How does a small protein hold on to a surface where aromatic rings lie among charged groups? That was the problem posed by this site on a bacterial isopentenyl-diphosphate Delta-isomerase. Its tryptophans and tyrosine offered nonpolar surface to bury, while the carboxylates and arginines around them needed either water or polar partners.

The target sequence was: MSEWIVLADPSGRITGGEERWKVHREGLLHLGFSVAVFYQRKVLLQWRRHRVFDGVMDLTASGHPLWLGEGPQDEREAARQCLRREWDLDLDREALVPLGTFCYRAADGRGFVEHEWCTIYGAWIRHLPTPREEFAYGFELVEPELLHTWSRETPLAPWVQHALGRLNFVEIGRCL

The starting design, a minibinder of 78 residues, was: MSEEEEEFRRALILIRILATAASRVERGGPEGLPTTLSDDTFTEMYREVAEFLRRRGTRESRRLLRRLRRLYRRWFRR

The predicted pose of the binder on its target:
Amino acid sequence: MSEWIVLADPSGRITGGEERWKVHREGLLHLGFSVAVFYQRKVLLQWRRHRVFDGVMDLTASGHPLWLGEGPQDEREAARQCLRREWDLDLDREALVPLGTFCYRAADGRGFVEHEWCTIYGAWIRHLPTPREEFAYGFELVEPELLHTWSRETPLAPWVQHALGRLNFVEIGRCL
Amino acid sequence: MSEEEEEFRRALILIRILATAASRVERGGPEGLPTTLSDDTFTEMYREVAEFLRRRGTRESRRLLRRLRRLYRRWFRR
Repeated sequence: MSEWIVLADPSGRITGGEERWKVHREGLLHLGFSVAVFYQRKVLLQWRRHRVFDGVMDLTASGHPLWLGEGPQDEREAARQCLRREWDLDLDREALVPLGTFCYRAADGRGFVEHEWCTIYGAWIRHLPTPREEFAYGFELVEPELLHTWSRETPLAPWVQHALGRLNFVEIGRCL
Repeated sequence: MSEEEEEFRRALILIRILATAASRVERGGPEGLPTTLSDDTFTEMYREVAEFLRRRGTRESRRLLRRLRRLYRRWFRR
């Protein structure tokens, strides 16, 4: 059952793969992504139901490309599969637009660490999905103008906090 | 970290989720937005936390349990 994920060095270069739980227990630097899905200019947020950072508010879905033995999984394909798995949402890879990348490290206080080169993707949909209960306690549909107020009163995942500091979700929601 | 400490931390997380959901449904502060947390999931989370807090039995746990019961009432009054 152990997946292997894509390791990276501090410059963002891929250096190989390593077993998922070793990566997260030791805080090894790896590639990751998070997807912000917009519906009618509002962003779809997930209350995470996951072993790592359980019970915090995420963007729509987050994950990491797998190390497939001979090389890394395509990251947009990994993100597309993540949305399919967690939301029954089918999008083409081309619908996932890269919005920014940053590096961060954060412990969840339960023995796991995320240490990632994290790429945020945007996508825009016409029909509101619901997440599978296996992966989420629920979801919220939030006007981007309210995200910073939310960040003060809601336990946001650390990568969401970083994304809020670097990206203009109001502008992104309008342009798309 | 001990198993009890981990469970208590999880209980605090779940209380925060329930509190956010209840506040958004009844009335928001600046957010004023509805939550999509289902009644079944709210109740499931409530029962898990309440059972843990009763078992733990400390003064702090009793205070949190009173808060949790208020959240439950707020949720089902909407």

All structures were modelled, and all effects on binding were predicted by scoring them rather than measured.

At the start, the binder's first helix placed Ile13 against the target's Gly55, Arg16 against Pro155, and Ile17 and Thr20 against Trp47. Its Arg24 lay on the target's Trp150 and formed a salt bridge with Glu140. In the binder's following loop, Leu33 met the target's Leu146, while Thr36 rested on the target's Phe139 and hydrogen-bonded to its backbone. Each round edited the working design, meaning the best binder so far, and was judged against it.

Round 1 changed Arg9 to Glu and Glu31 to Trp, which was predicted to be harmless but no help. Arg9 had only grazed the target's Arg110, and Glu31 had no consistent partner, so there was probably little to lose. The variant could not be placed reliably, and the edits were dropped.

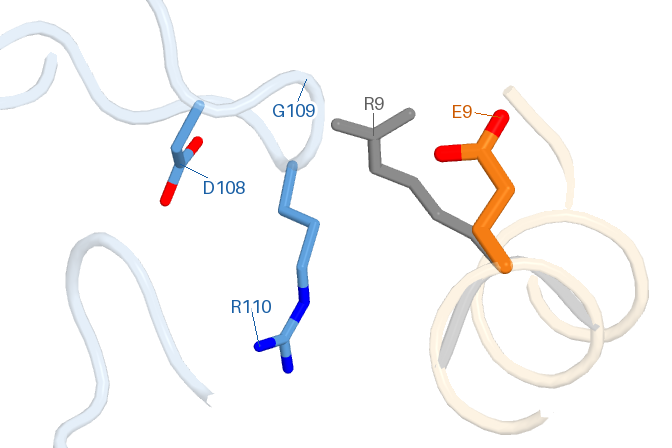
Arg9 to Glu is overlaid on the earlier pose, with the old side chain gray, the new one orange and the target's Asp108, Gly109 and Arg110 blue. Throughout, dashed lines are the polar contacts of just the one model drawn; the description keeps to bonds found in a majority of the models.

Round 2, Arg16 to Phe with Thr36 to Asp, was predicted to bind worse. The old residues had touched the target's Pro155 and Phe139, respectively. Aspartate lacks threonine's hydroxyl donor and phenylalanine lacks arginine's flexibility, but without a trustworthy pose neither could be blamed.

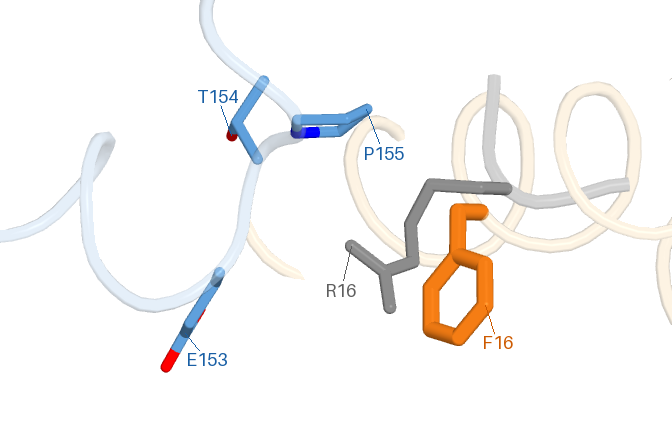
Arg16 to Phe is overlaid on the earlier pose near the target's Glu153, Thr154 and Pro155.

In round 3, Pro30 to Arg and Thr36 to Ala left the score about level and were not kept. Pro30 had made no lasting contact. The new pose was uncertain, but alanine has no hydroxyl, so the result suggested that Thr36's bond to the target's Phe139 was dispensable at this stage.

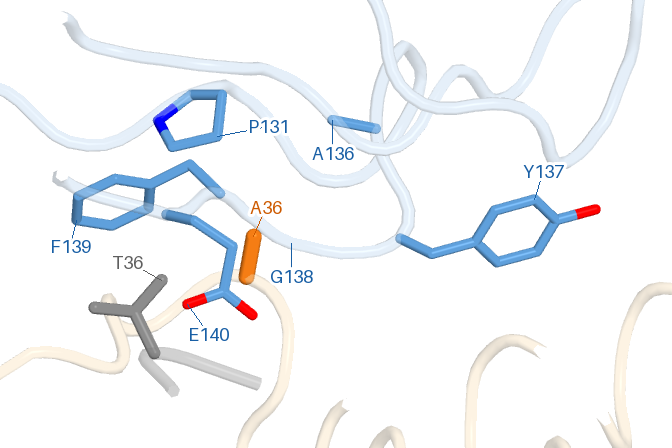
Thr36 to Ala is overlaid on the earlier pose beside the target's Gly138, Phe139 and Glu140.

Round 4 combined Arg16 to Phe with Ile17 to Arg and was disfavored by the calculation. Ile17 had covered part of the target's Trp47, where burying a charge could be costly. However, no dependable pose emerged, and Phe16 had also appeared in round 2, so either edit might have been responsible.

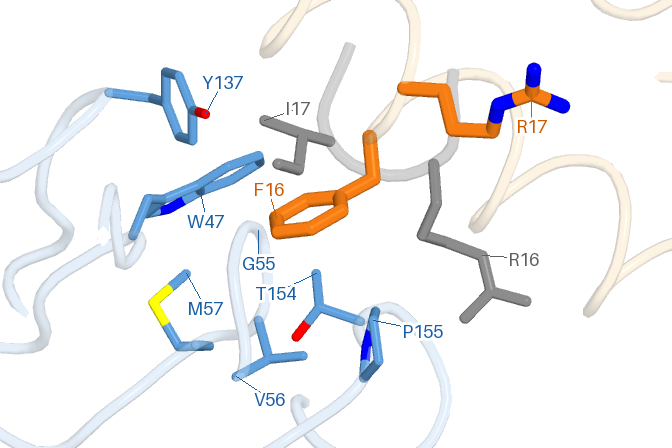
Arg16 to Phe and Ile17 to Arg are shown with the target's Trp47, Tyr137 and Pro155.

Glu31 to Met and Glu44 to Trp, in round 5, were predicted to be neutral. Neither the loop position nor the one in the second helix engaged the target steadily, before or after. The added nonpolar surface apparently had nothing to cover, and the working design stood.

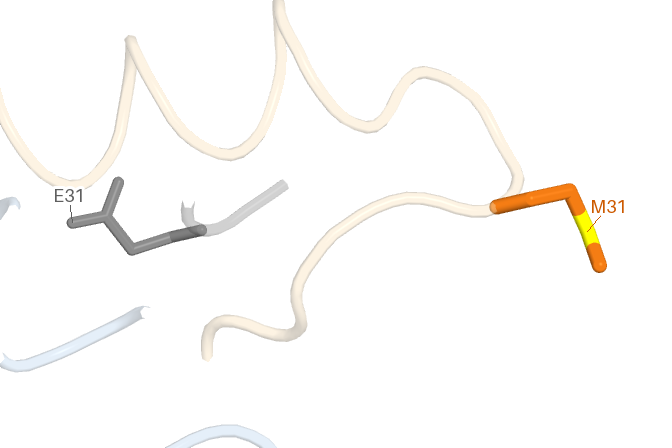
Glu31 to Met is shown in the new pose, with no target residue near enough to draw.

Round 6 made Arg16 to His and Arg24 to Gln, a pair predicted to be harmful. Shorter, largely uncharged side chains might have lost the packing on the target's Pro155 and Trp150, or the salt bridge to its Glu140. The model was too uncertain to say.

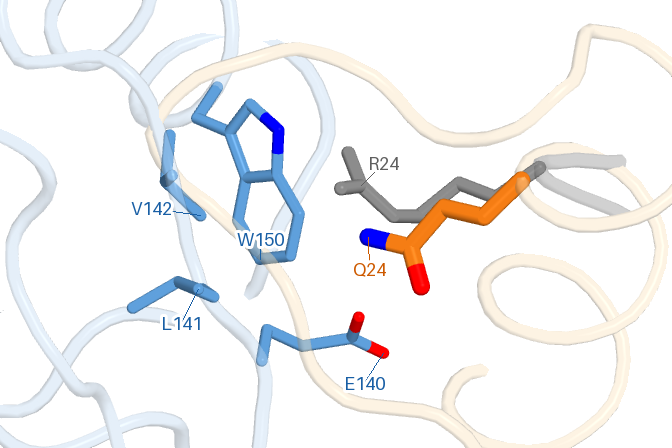
Arg24 to Gln is overlaid on the earlier pose near the target's Glu140 and Trp150.

Round 7, Arg9 to Thr with Arg24 to Trp, was inferior by the score. It gave no reliable pose, but Arg9 had been marginal, so the likelier cause was losing Arg24, which had offered both a charge to the target's Glu140 and packing to its Trp150.

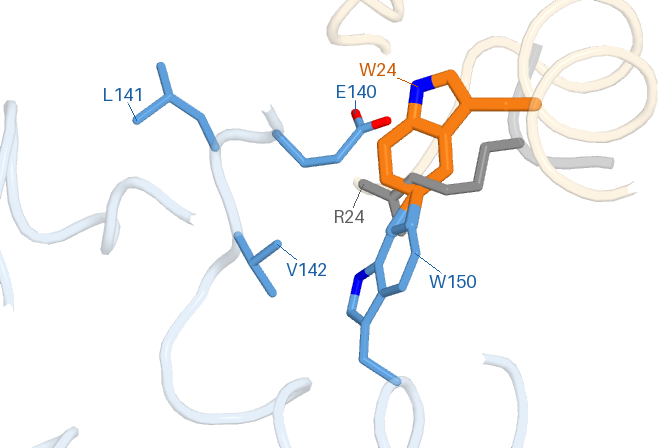
Arg24 to Trp is shown with the target's Glu140, Leu141, Val142 and Trp150.

Round 8 changed Arg9 to Tyr and Leu14 to Met, and the variant was predicted to bind far better. Tyr9 lay against the target's Asp54 and Arg110, replacing a glancing encounter between like charges with a broad, neutral ring. Flexible Met14 reached the target's Tyr137, whereas Leu14 had lacked a steady partner. Either edit could have driven the gain.

Elsewhere, the binder's Ile13 gained contact with the target's Asp54, and Leu33 with Trp150. The binder's Arg24 traded its salt bridge to Glu140 for a hydrogen bond to the target's Thr154. This became the working design.

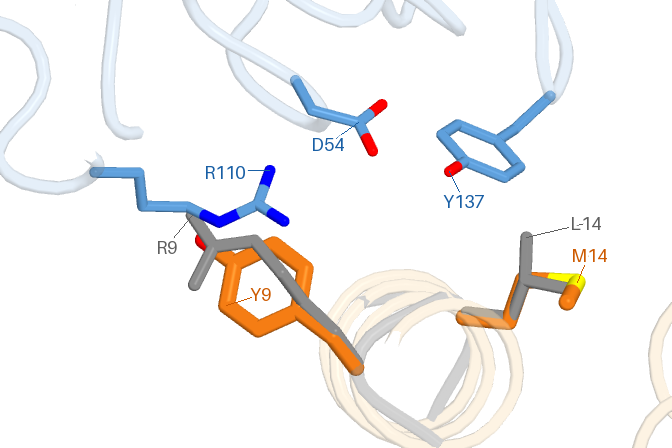
Arg9 to Tyr and Leu14 to Met are shown in the new pose with the target's Asp54, Arg110 and Tyr137.

In round 9, Arg10 to Ile and Thr35 to Ile were strongly disfavored. Arg10 had sat near the like charge of the target's Arg49, and Thr35 had hydrogen-bonded to its Glu140. In an altered pose, Ile10 brushed the target's Arg110 and Ile35 met its Trp47. That packing apparently did not repay the lost hydroxyl and the rearrangement.

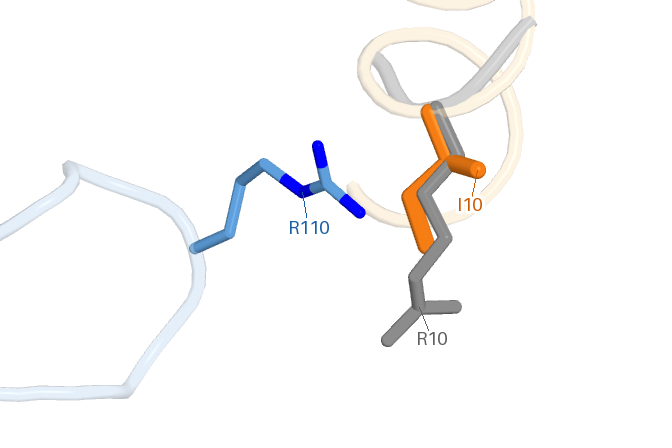
Arg10 to Ile is shown in the new pose beside the target's Arg110.

Round 10, Pro34 to Arg with Glu48 to Asp, was predicted to be harmless, though it was not adopted. The pose shifted, and position 34 left the target's Leu146 to lie against Phe139 with a backbone-to-backbone hydrogen bond. The shorter Asp48 lost the salt bridge to the target's Arg49. Gain and loss may have cancelled.

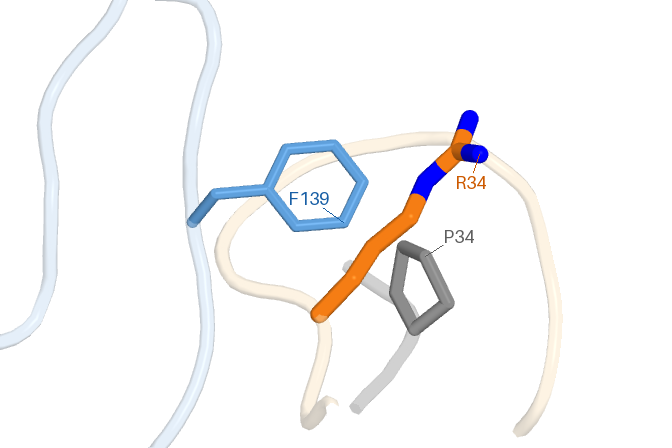
Pro34 to Arg is shown in the new pose beside the target's Phe139.

Thr35 to Tyr and Thr36 to Asn, in round 11, were predicted to be very harmful. In the working design both threonines hydrogen-bonded to the target's Glu140, and Thr36 also touched Leu141 and bonded to its backbone. The variant had no convincing pose. Small hydroxyl side chains probably fitted this network in a way that the larger replacements could not.

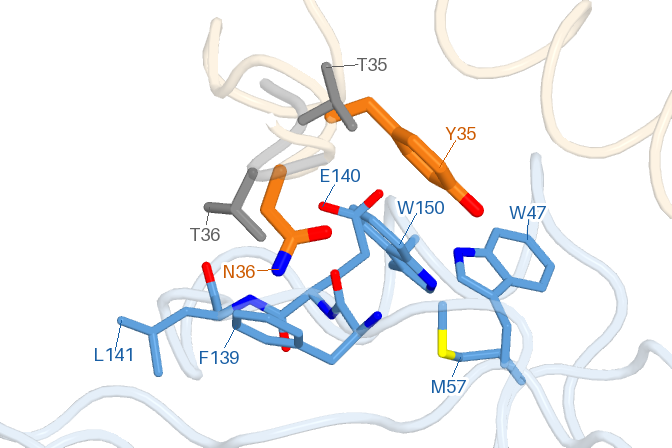
Thr35 to Tyr and Thr36 to Asn are overlaid on the earlier pose near the target's Phe139, Glu140 and Leu141.

Round 12 introduced Ile13 to Arg and Met14 to Lys and was predicted to bind worse. Both old residues had covered the target's Tyr137. In a changed pose, Arg13 hydrogen-bonded to the target's Gly55 backbone and lay along Glu153, Thr154 and Pro155, while Lys14 paired with its Asp54. These polar contacts, which compete with water, seemed a poor exchange for nonpolar packing on the ring.

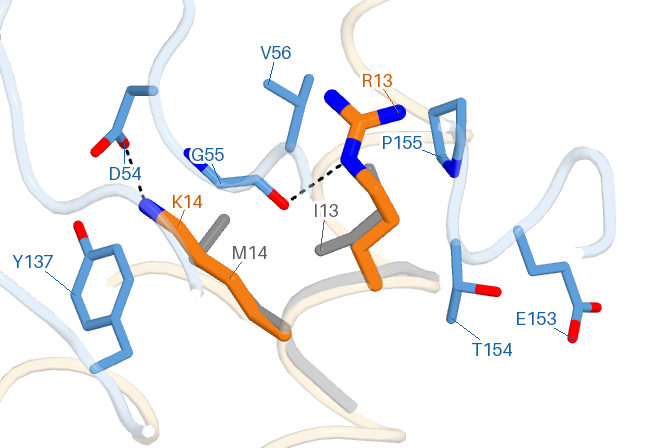
Ile13 to Arg and Met14 to Lys are shown in the new pose with the target's Asp54, Gly55, Tyr137 and Pro155.

Round 13, Ile17 to Tyr with Arg24 to Leu, was far inferior by the score. Ile17 had fitted against the target's Trp47 and Tyr137, and Arg24 had engaged its Trp150 and Thr154. Tyrosine may have been too bulky, and leucine's side chain could not hydrogen-bond, but no firm pose was available to check either idea.

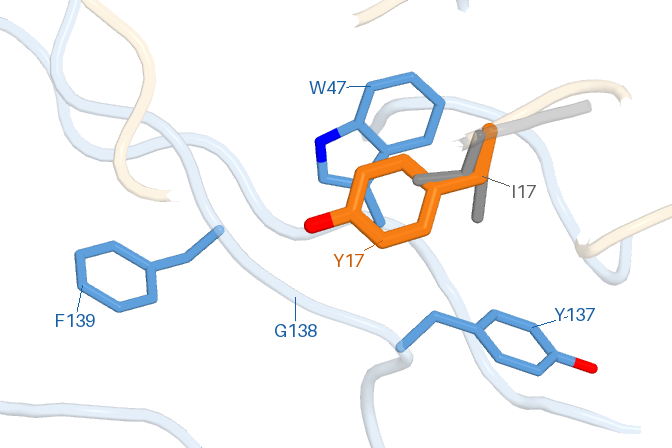
Ile17 to Tyr is shown with the target's Trp47, Tyr137 and Phe139.

In round 14, Leu33 to Ser and Leu37 to Met were predicted to be helpful. Leu33 had leaned on the target's Thr149, Trp150 and Glu153, whereas Ser33 touched Leu146 and hydrogen-bonded to Trp150. A small polar group plausibly suited the indole's edge, while position 37 remained peripheral. The binder's Thr20 also settled against the target's Trp47, and Arg24 moved its hydrogen bond from the target's Thr154 to Thr149. Both edits were carried forward, their shares unresolved.

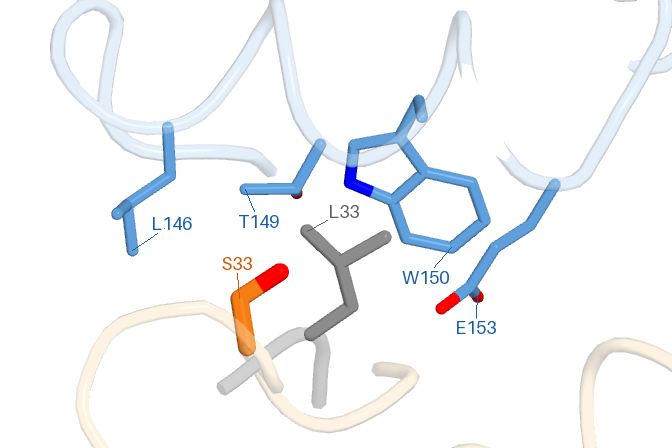
Leu33 to Ser is shown with the target's Leu146, Thr149, Trp150 and Glu153.

Round 15 changed Met1 to Ile and Glu6 to Tyr, and predicted binding was far worse. Met1 had rested on the target's Arg110, but Ile1 only skimmed Gly109. Tyr6 reached the target's Asp108, Arg110 and Asp54 backbone, where Glu6 had scarcely met Arg110. The pose changed, and these local contacts did not explain so large a loss.

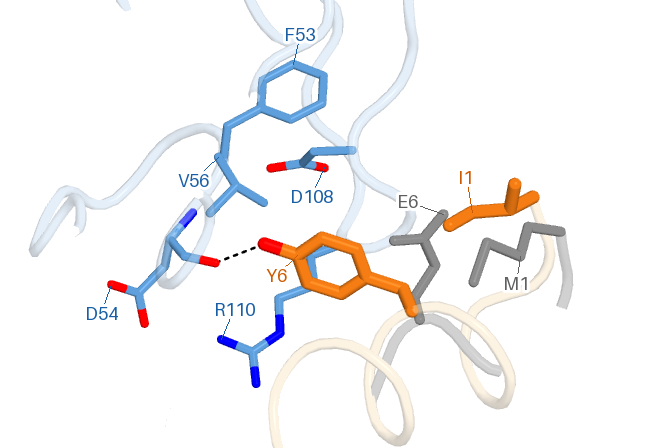
Met1 to Ile and Glu6 to Tyr are shown in the new pose with the target's Asp54, Asp108 and Arg110.

Arg10 to Met and Thr35 to His, in round 16, were heavily disfavored by the calculation. Arg10 had lain on the target's Tyr137 near Arg49, and Thr35 had bonded to its Glu140. The new pose was unreliable. As in rounds 9 and 11, a large loss accompanied replacing Thr35, which implicated it without isolating it.

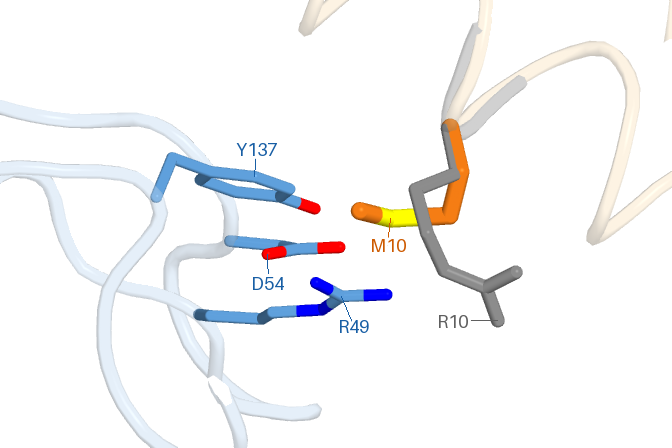
Arg10 to Met is overlaid on the earlier pose near the target's Arg49, Asp54 and Tyr137.

Round 17, Arg10 to Gln with Glu44 to Arg, was superior by the score. Neutral Gln10 touched the target only lightly and removed the like charge beside its Arg49. Arg44 formed a salt bridge with the target's Glu133, where Glu44 had found no partner. Better charge matching probably outweighed two costs: the binder's Glu6 approached the target's Asp54, and the binder's Arg27 lost a salt bridge to Glu153. Both edits entered the working design.

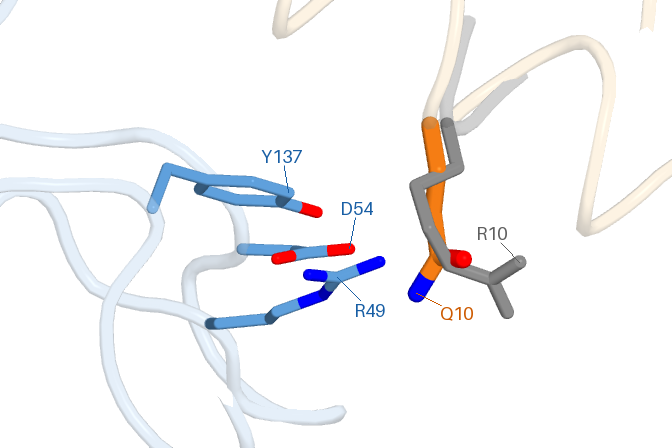
Arg10 to Gln is shown with the target's Arg49, Asp54 and Tyr137.

In round 18, Ser23 to Asn and Glu31 to Asp were predicted to make little difference and were not retained. Position 23 still only grazed the target's Glu153. Asp31 added contact with the target's Thr149 and kept the salt bridge that Glu31 had by then formed with Arg152, so either acid seemed adequate.

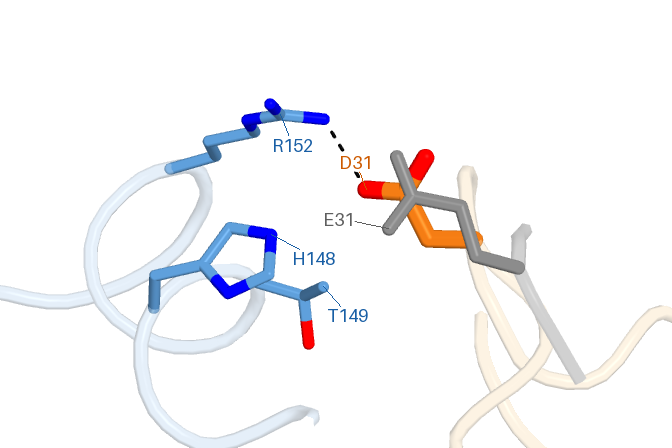
Glu31 to Asp is shown with the target's His148, Thr149 and Arg152.

The best design overall came from round 17 and was predicted to bind far better than the start. It carried Arg9 to Tyr, Arg10 to Gln, Leu14 to Met, Leu33 to Ser, Leu37 to Met and Glu44 to Arg, and its interface was modelled with confidence.

Its sequence was: MSEEEEEFYQALIMIRILATAASRVERGGPEGSPTTMSDDTFTRMYREVAEFLRRRGTRESRRLLRRLRRLYRRWFRR

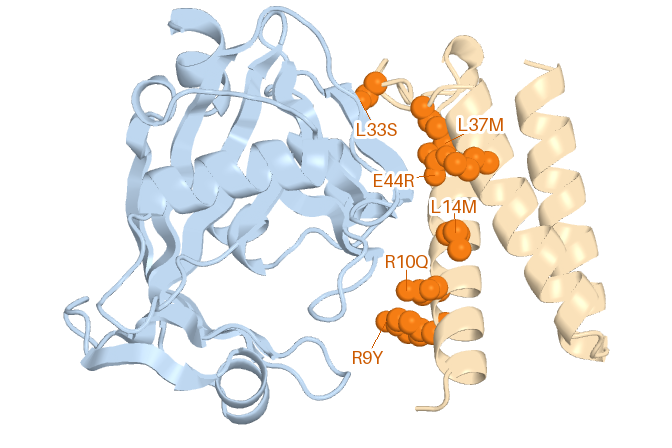
The final complex is shown with the target pale blue, the binder pale orange and the side chains that differ from the start as orange spheres.

The predictions favored a binder with a largely nonpolar face on its first helix: Ile13, Met14 and Ile17 around the target's Tyr137, Ile17 and Thr20 on its Trp47, and aromatic Tyr9 against its Arg110. Long side chains that could both pack and hydrogen-bond flanked this face, with Arg16 at the target's Gly55 and Pro155, and Arg24 at its Thr149, Trp150 and Glu153. In the binder's loop, small hydroxyl residues were preferred: Ser33 for the target's Trp150, and Thr35 and Thr36 for its Glu140.

At the rim, the favored design put neutral Gln10 and acidic Glu48 near the target's Arg49, an acid at position 31 by its Arg152, and Arg44 by its Glu133. Although paired edits left individual contributions uncertain, the calculation disfavored variants that put charges on the nonpolar face, replaced Arg16, Arg24 or Thr35, or altered Met1 and Glu6 together.